User: The target is small ribosomal subunit protein uS7c from Viridiplantae.

Target sequence: MNPFLNRLSNPNEDRLIEKLINLFMTSGKKAKSRAILYKVLLNLPVSVTSAVENVKPILEVRKVRIGGKTYEVPALLKAQRQETMAIRWIVQSAIQERKRHNTITRCLITEIVNASQRKGHARKKREDLHRKAEDNRAFLHYRWW

Starting minibinder: MEEEKRDLKEFIEHLKKQANEDERKRLEKLERELEEVGDDEEKLEQVMEKLDGMIRKLAERQQ

The predicted pose of the binder on its target:
Amino acid sequence: MNPFLNRLSNPNEDRLIEKLINLFMTSGKKAKSRAILYKVLLNLPVSVTSAVENVKPILEVRKVRIGGKTYEVPALLKAQRQETMAIRWIVQSAIQERKRHNTITRCLITEIVNASQRKGHARKKREDLHRKAEDNRAFLHYRWW
Amino acid sequence: MEEEKRDLKEFIEHLKKQANEDERKRLEKLERELEEVGDDEEKLEQVMEKLDGMIRKLAERQQ
């Protein structure tokens, strides 16, 4: 069985793959972006699901203004936004890591594999965001949502 | 454009290994359409849309 087609048989994996393709897509170059992503998926040894699960954040901070001061208050993220942020971080990190010596295909594969192992630049973005939310735990009582 | 077309040709050949007779004939037609695209981005998008539809039908059949 083709590993690529097997991924599409899993509804959650298929949904996340479409989200990945859409978020990787640049304006006016849909076919080019899809070709790159199909090549990535053919050579990917891990599920997109595992990578997303290990990178998606639970918390963010939102700015709240009280008495002329602005506070960054921890807030829970909705599930859909958690996924979107994770996938965006994976894509952005792969693009940023692309150098003269690496293709975008290899950078995407590396970042997704690292993400599935709780490593890599996208995982670090999650860790930093959670650390910031935890550092601002004292401001939870300013939450209006 | 030539790199994308080469990559897509390789991908289509890979899919043909999993295809039944009707699916293979459609993939071969799509491969010929891909060769005729030249530098026309609109034609490439049309080929890609057809390919995406074929991929989804193949995935559904294998369930």

All structures and effects on binding discussed here are computed predictions, not measurements. What does the binder mutation F11L do?

Reply: F11L is expected to help greatly, and this mutant becomes the template. On helix 1, leucine sits against the same target residues as phenylalanine: F4, Y38 and L42. It may fit this hydrophobic patch more comfortably than the ring, although binder Q18 loses its packing with target M1, and binder R56 with target E18.

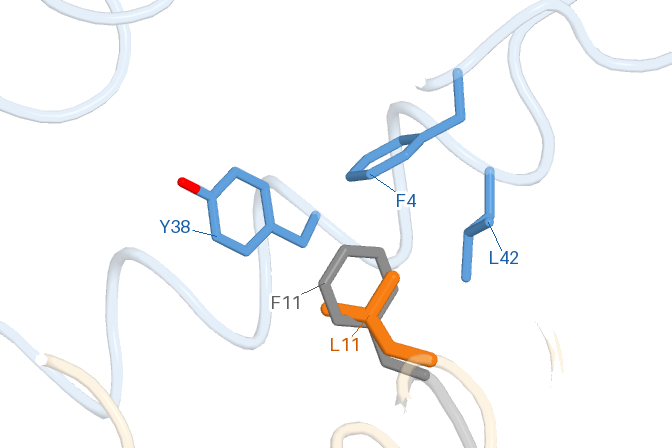
F11L beside target F4, Y38 and L42, with the old side chain gray, the new one orange and target residues blue. Each close-up shows one of several predicted models, with close polar atoms joined by dashes; the discussion ignores those that don't recur across predictions.

User: With L11 in place, what about M48I?

Reply: The calculation strongly disfavors it. Methionine on helix 3 spans target A31, R34, A35 and Y38, while isoleucine reaches only A31 and R34. Binder E45 also loses its hydrogen bond to the backbone of target A31. A shorter, branched side chain seems unable to cover this surface.

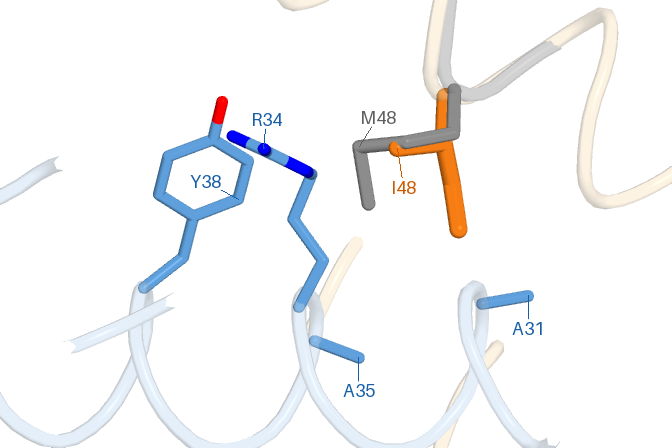
M48I with target A31, R34, A35 and Y38.

User: And M48P?

Reply: It is predicted to be highly deleterious. Proline also gives up target A35 and Y38, and it may distort the helix. Elsewhere, binder I55 picks up target L8, while binder L15 loses target L5.

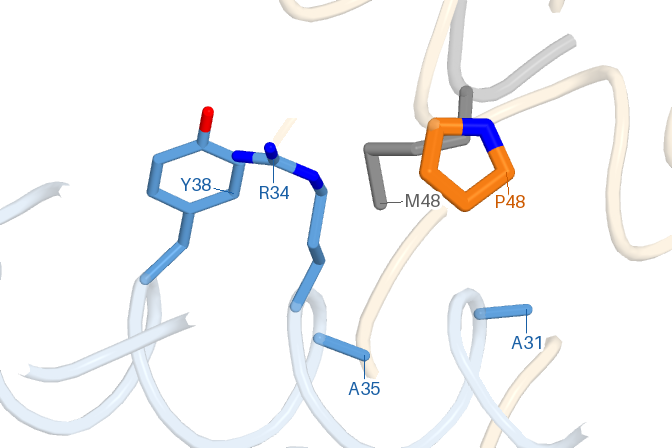
M48P with target A31, R34, A35 and Y38.

User: How does A59L fare?

Reply: A59L is expected to hurt. Leucine keeps this helix 3 position against target L8 and S9 and adds L5, and binder E4 gains a salt bridge to target K32. However, binder Q18 and Q63 lose their packing with target L5 and S9, respectively, so the added bulk may displace other contacts.

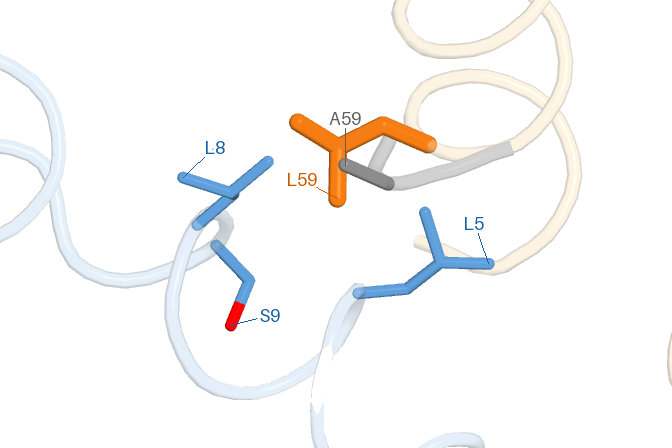
A59L near target L5, L8 and S9.

User: What happens with D52S?

Reply: It is predicted to be neutral, and the template keeps D52. This helix 3 aspartate forms a salt bridge with target R34 and a hydrogen bond with target Y38, both of which serine only grazes. Aspartate also lies near the negative target E18, so relief of that repulsion may offset the lost bonds.

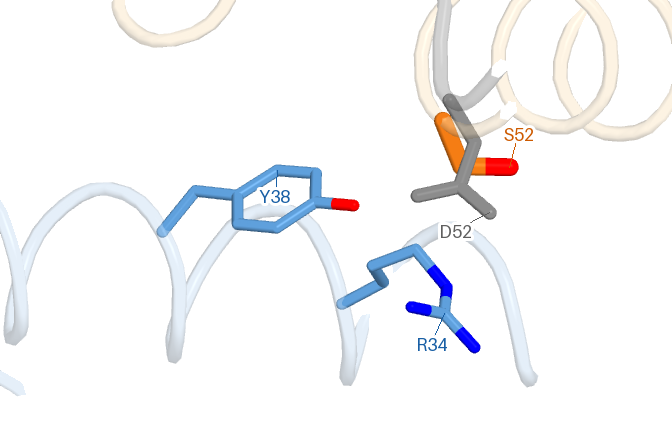
D52S beside target R34 and Y38.

User: What about R6D?

Reply: The calculation is indifferent to it, so R6 stays. Neither residue makes a consistent target contact from this spot on helix 1, which probably explains why reversing the charge matters so little.

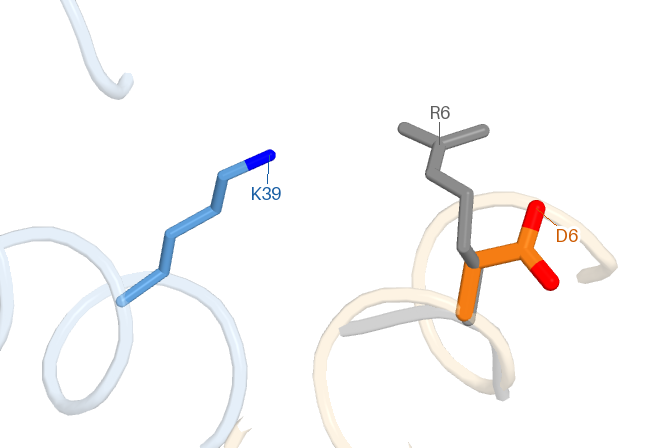
R6D shown with target K39.

User: What does L8F do in the binder?

Reply: It is expected to hurt badly. Leucine on helix 1 rests against target A35. Phenylalanine reaches target A31 as well, but binder D7 loses its packing with target K39. The ring may be too bulky for a close approach to these alanines.

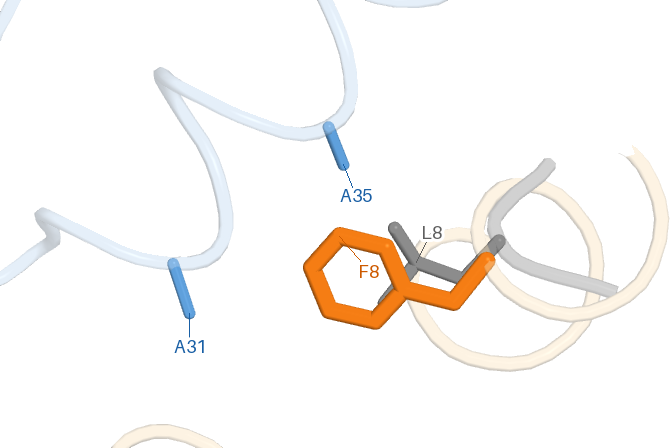
Binder L8F with target A31 and A35.

User: And I55W?

Reply: This mutant is strongly disfavored by the calculation. Isoleucine on helix 3 nestles against target F4 and Y38. With tryptophan, the binder cannot be placed reliably, so its new contacts are unknown, though crowding is a plausible cause.

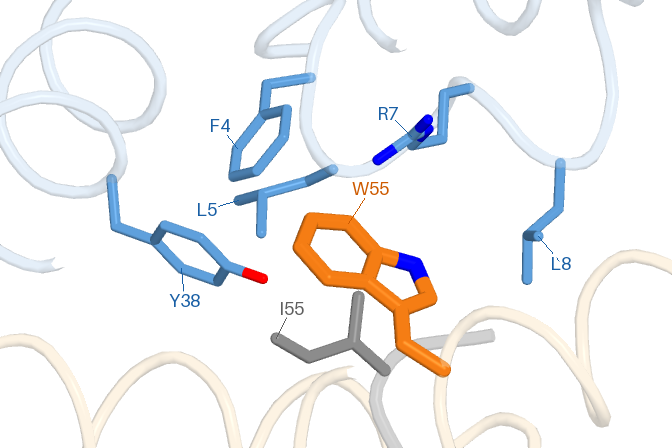
I55W among target F4, L5, R7, L8 and Y38.

User: How does A59R compare with the template?

Reply: The predicted effect is strongly deleterious. Arginine keeps target L8 and forms a salt bridge with target D14, but both it and binder Q63 lose their packing with target S9. Together with A59L, this suggests that a small residue lets the end of helix 3 settle against the target.

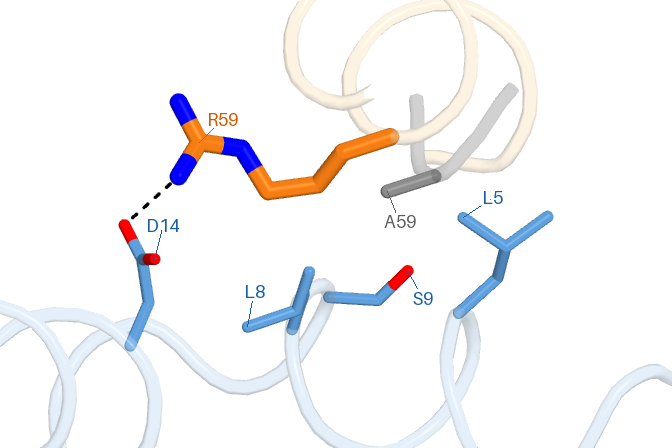
A59R near target L5, L8, S9 and D14.

User: What about L11I?

Reply: L11I is expected to hurt. Of leucine's target partners F4, Y38 and L42, isoleucine retains only Y38, and a new salt bridge from binder E10 to target K39 does not make up the difference. Branching next to the backbone probably suits this patch less well.

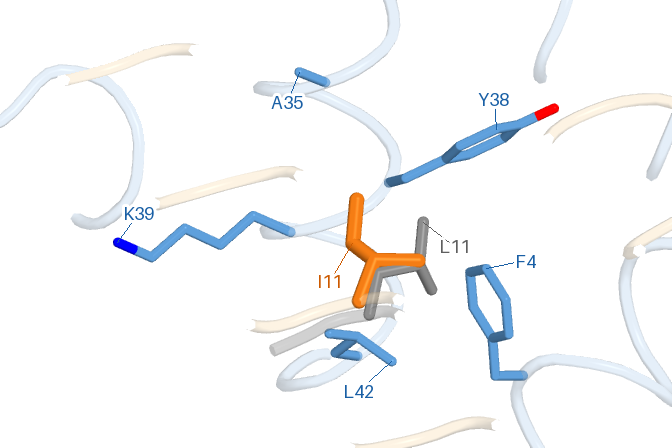
L11I with target F4, A35, Y38, K39 and L42.

User: What is the effect of D7L?

Reply: The calculation disfavors it by a wide margin. Aspartate on helix 1 forms a salt bridge with target K39. Leucine lies against target A35, I36 and K39, while binder E10 takes up a bridge to that lysine. Apparently these contacts cannot replace the original charge pair.

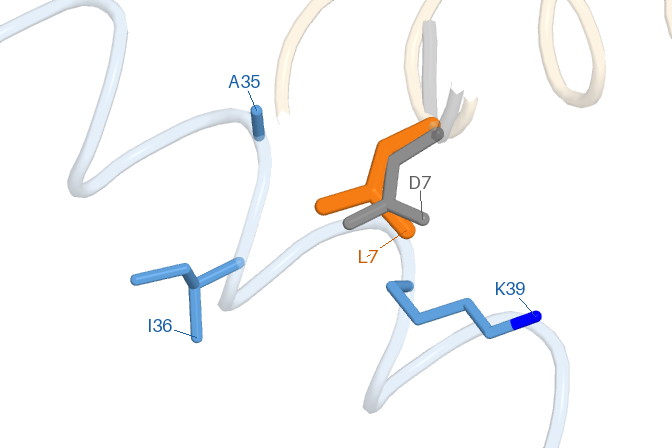
D7L beside target A35, I36 and K39.

User: And M48K?

Reply: It is predicted to be very deleterious. Methionine covers target A31, R34, A35 and Y38, whereas the lysine mutant has no dependable modelled arrangement. A positive charge may be unwelcome on this largely nonpolar surface beside target R34.

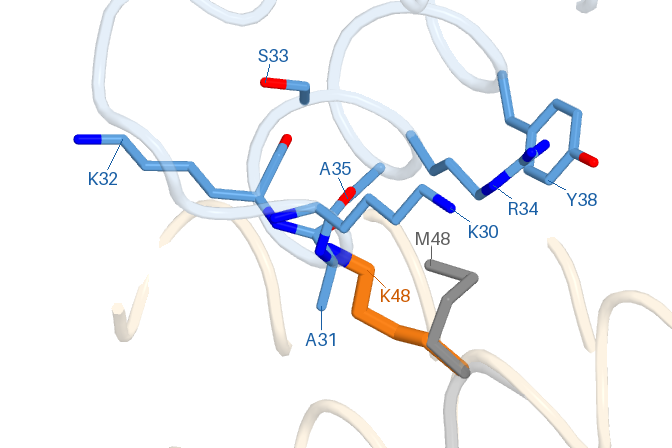
M48K laid onto the template's pose, with target K30, A31, K32, S33, R34, A35 and Y38.

User: How does D7E do?

Reply: D7E is expected to hurt a great deal. Glutamate preserves both the packing and the salt bridge with target K39, so the local contacts do not explain the result. Binder L15 does lose target L5, which could mean that the longer side chain shifts helix 1.

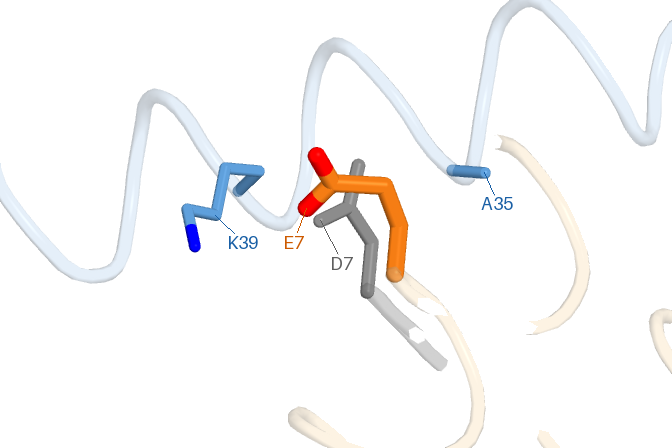
D7E beside target A35 and K39.

User: What about E4G?

Reply: E4G is disfavored by the calculation. Glutamate, early in helix 1, leans against target K32, while glycine merely brushes target A35. The lost packing and glycine's poor helix propensity may both contribute.

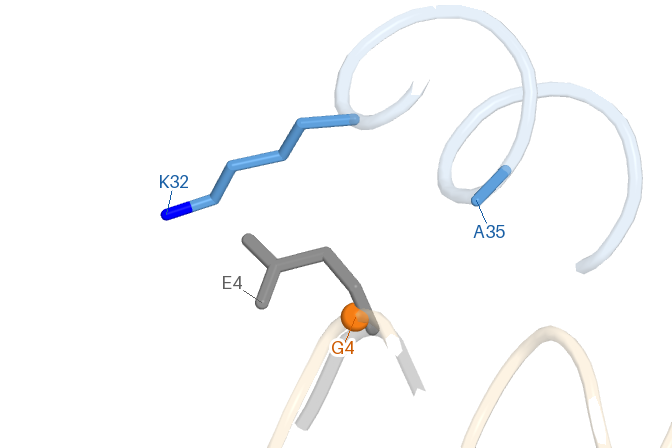
E4G with target K32 and A35.

User: And E4Q?

Reply: This is also predicted to be deleterious. Glutamine still contacts target K32 but carries no charge. Attraction to that lysine may therefore matter, even though the template shows no salt bridge there.

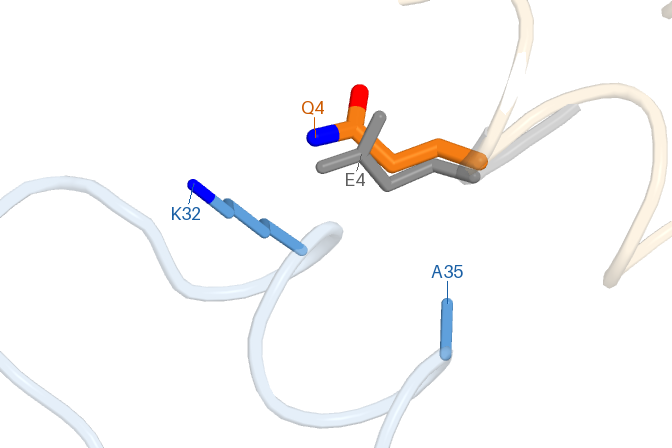
E4Q with target K32 and A35.

User: What happens with Q18S?

Reply: Q18S is predicted to be beneficial, and it joins F11L in the template. Glutamine on helix 1 touches target L5, whereas serine sits against target N2 and hydrogen bonds to it. Binder D52 also gains packing with target R34. A short polar side chain seems well matched to the target's N-terminal loop.

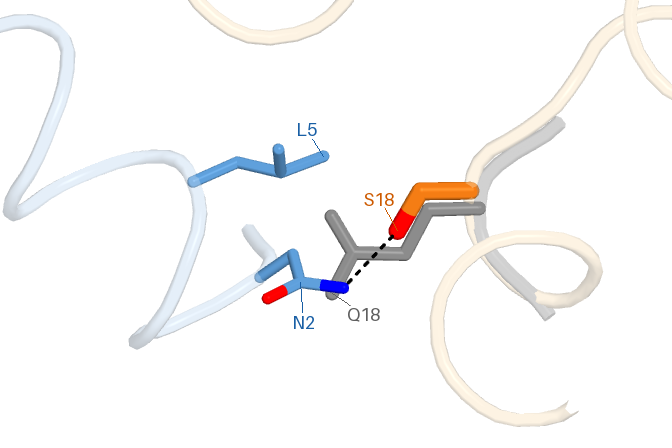
Q18S near target N2 and L5.

User: From there, what does S18K do?

Reply: The calculation heavily disfavors it. Lysine trades target N2 for L5, and binder H14 loses its own hydrogen bond and packing with N2. Binder M48 also exchanges target A35 for Y38. Disruption of the polar contacts around target N2 is a likely cause.

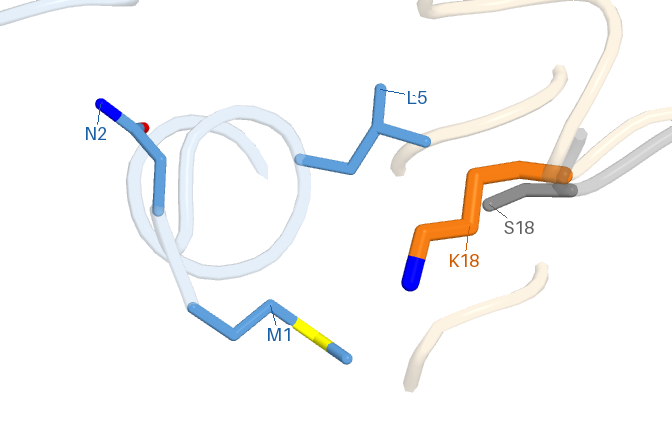
S18K near target M1, N2 and L5.

User: How about L58M?

Reply: It is predicted to be neutral, so L58 stays. Either side chain on helix 3 meets target L5. Binder A59 gains contact with that leucine, and binder Q62 adds a hydrogen bond to the backbone of target N2, without a clear computed benefit.

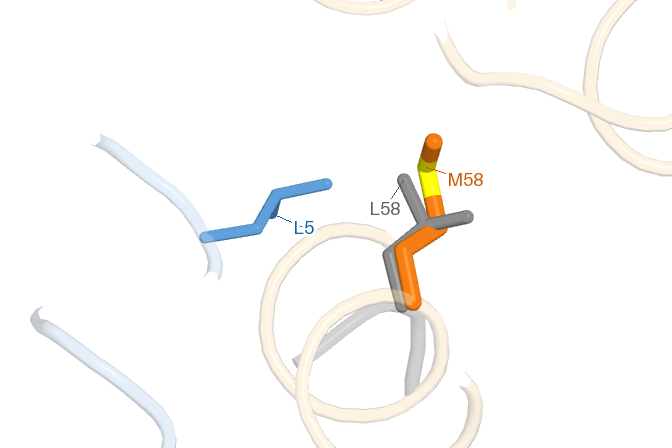
L58M beside target L5.

User: What does R56F do?

Reply: R56F is expected to hurt severely. Arginine on helix 3 forms salt bridges with target D14 and E18, despite lying near the positive target R34. The mutant's placement is too uncertain to read contacts from, but phenylalanine cannot pair with those acids, which probably accounts for the loss.

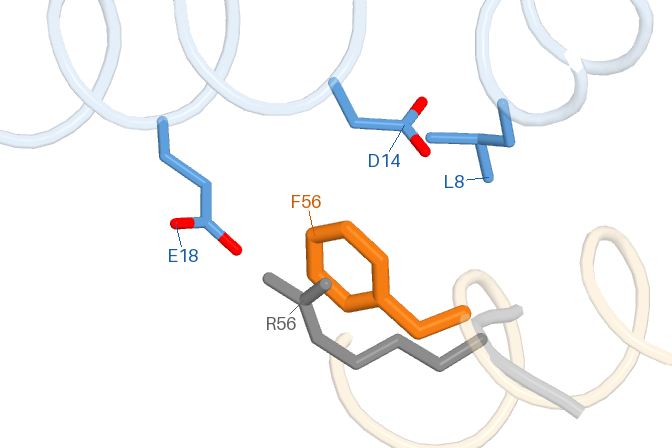
R56F with target L8, D14 and E18.

User: Which design is best overall?

Reply: F11L+Q18S, which the calculation strongly favors over the starting design and whose interface is predicted with confidence.

Final sequence: MEEEKRDLKELIEHLKKSANEDERKRLEKLERELEEVGDDEEKLEQVMEKLDGMIRKLAERQQ

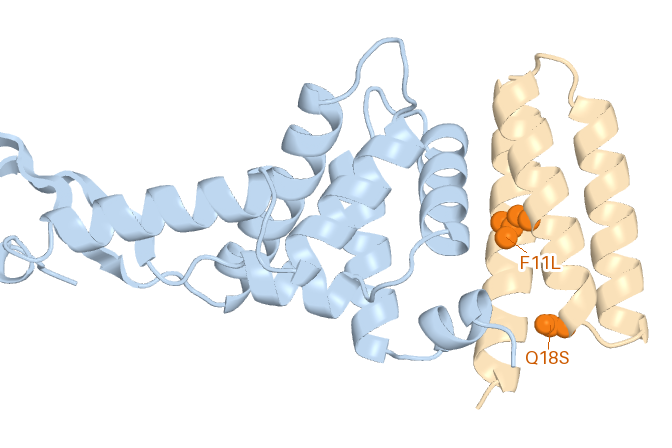
The whole final complex, with the target pale blue, the binder pale orange and the F11L+Q18S side chains as orange spheres.

User: What does this target want from a binder?

Reply: The predictions favor closely fitted hydrophobic side chains on helices 1 and 3. Leucine at binder position 11 suits target F4, Y38 and L42 better than phenylalanine or isoleucine. Binder M48 reaches across target A31, R34 and A35, binder I55 meets target F4 and Y38, and binder L8 rests on target A35. Position 59 does best with alanine among the residues tried, while 58 accepts leucine or methionine.

Around this core, they favor specific polar partners: binder D7 for target K39, binder E4 near target K32, binder R56 for target D14 and E18, and binder H14 and S18 for target N2. Binder E45 bonds to the backbone of target K30 and A31, though no mutation tests its importance. Serine at binder position 52 and aspartate at 6 are tolerated.

They disfavor extra bulk at binder positions 8, 55 and 59, isoleucine, proline or lysine at 48, and lysine at 18. Removing the charge at 4, 7 or 56 is also expected to hurt, as is lengthening D7 to glutamate. Size and shape appear to matter more for predicted binding than simply touching more of the target.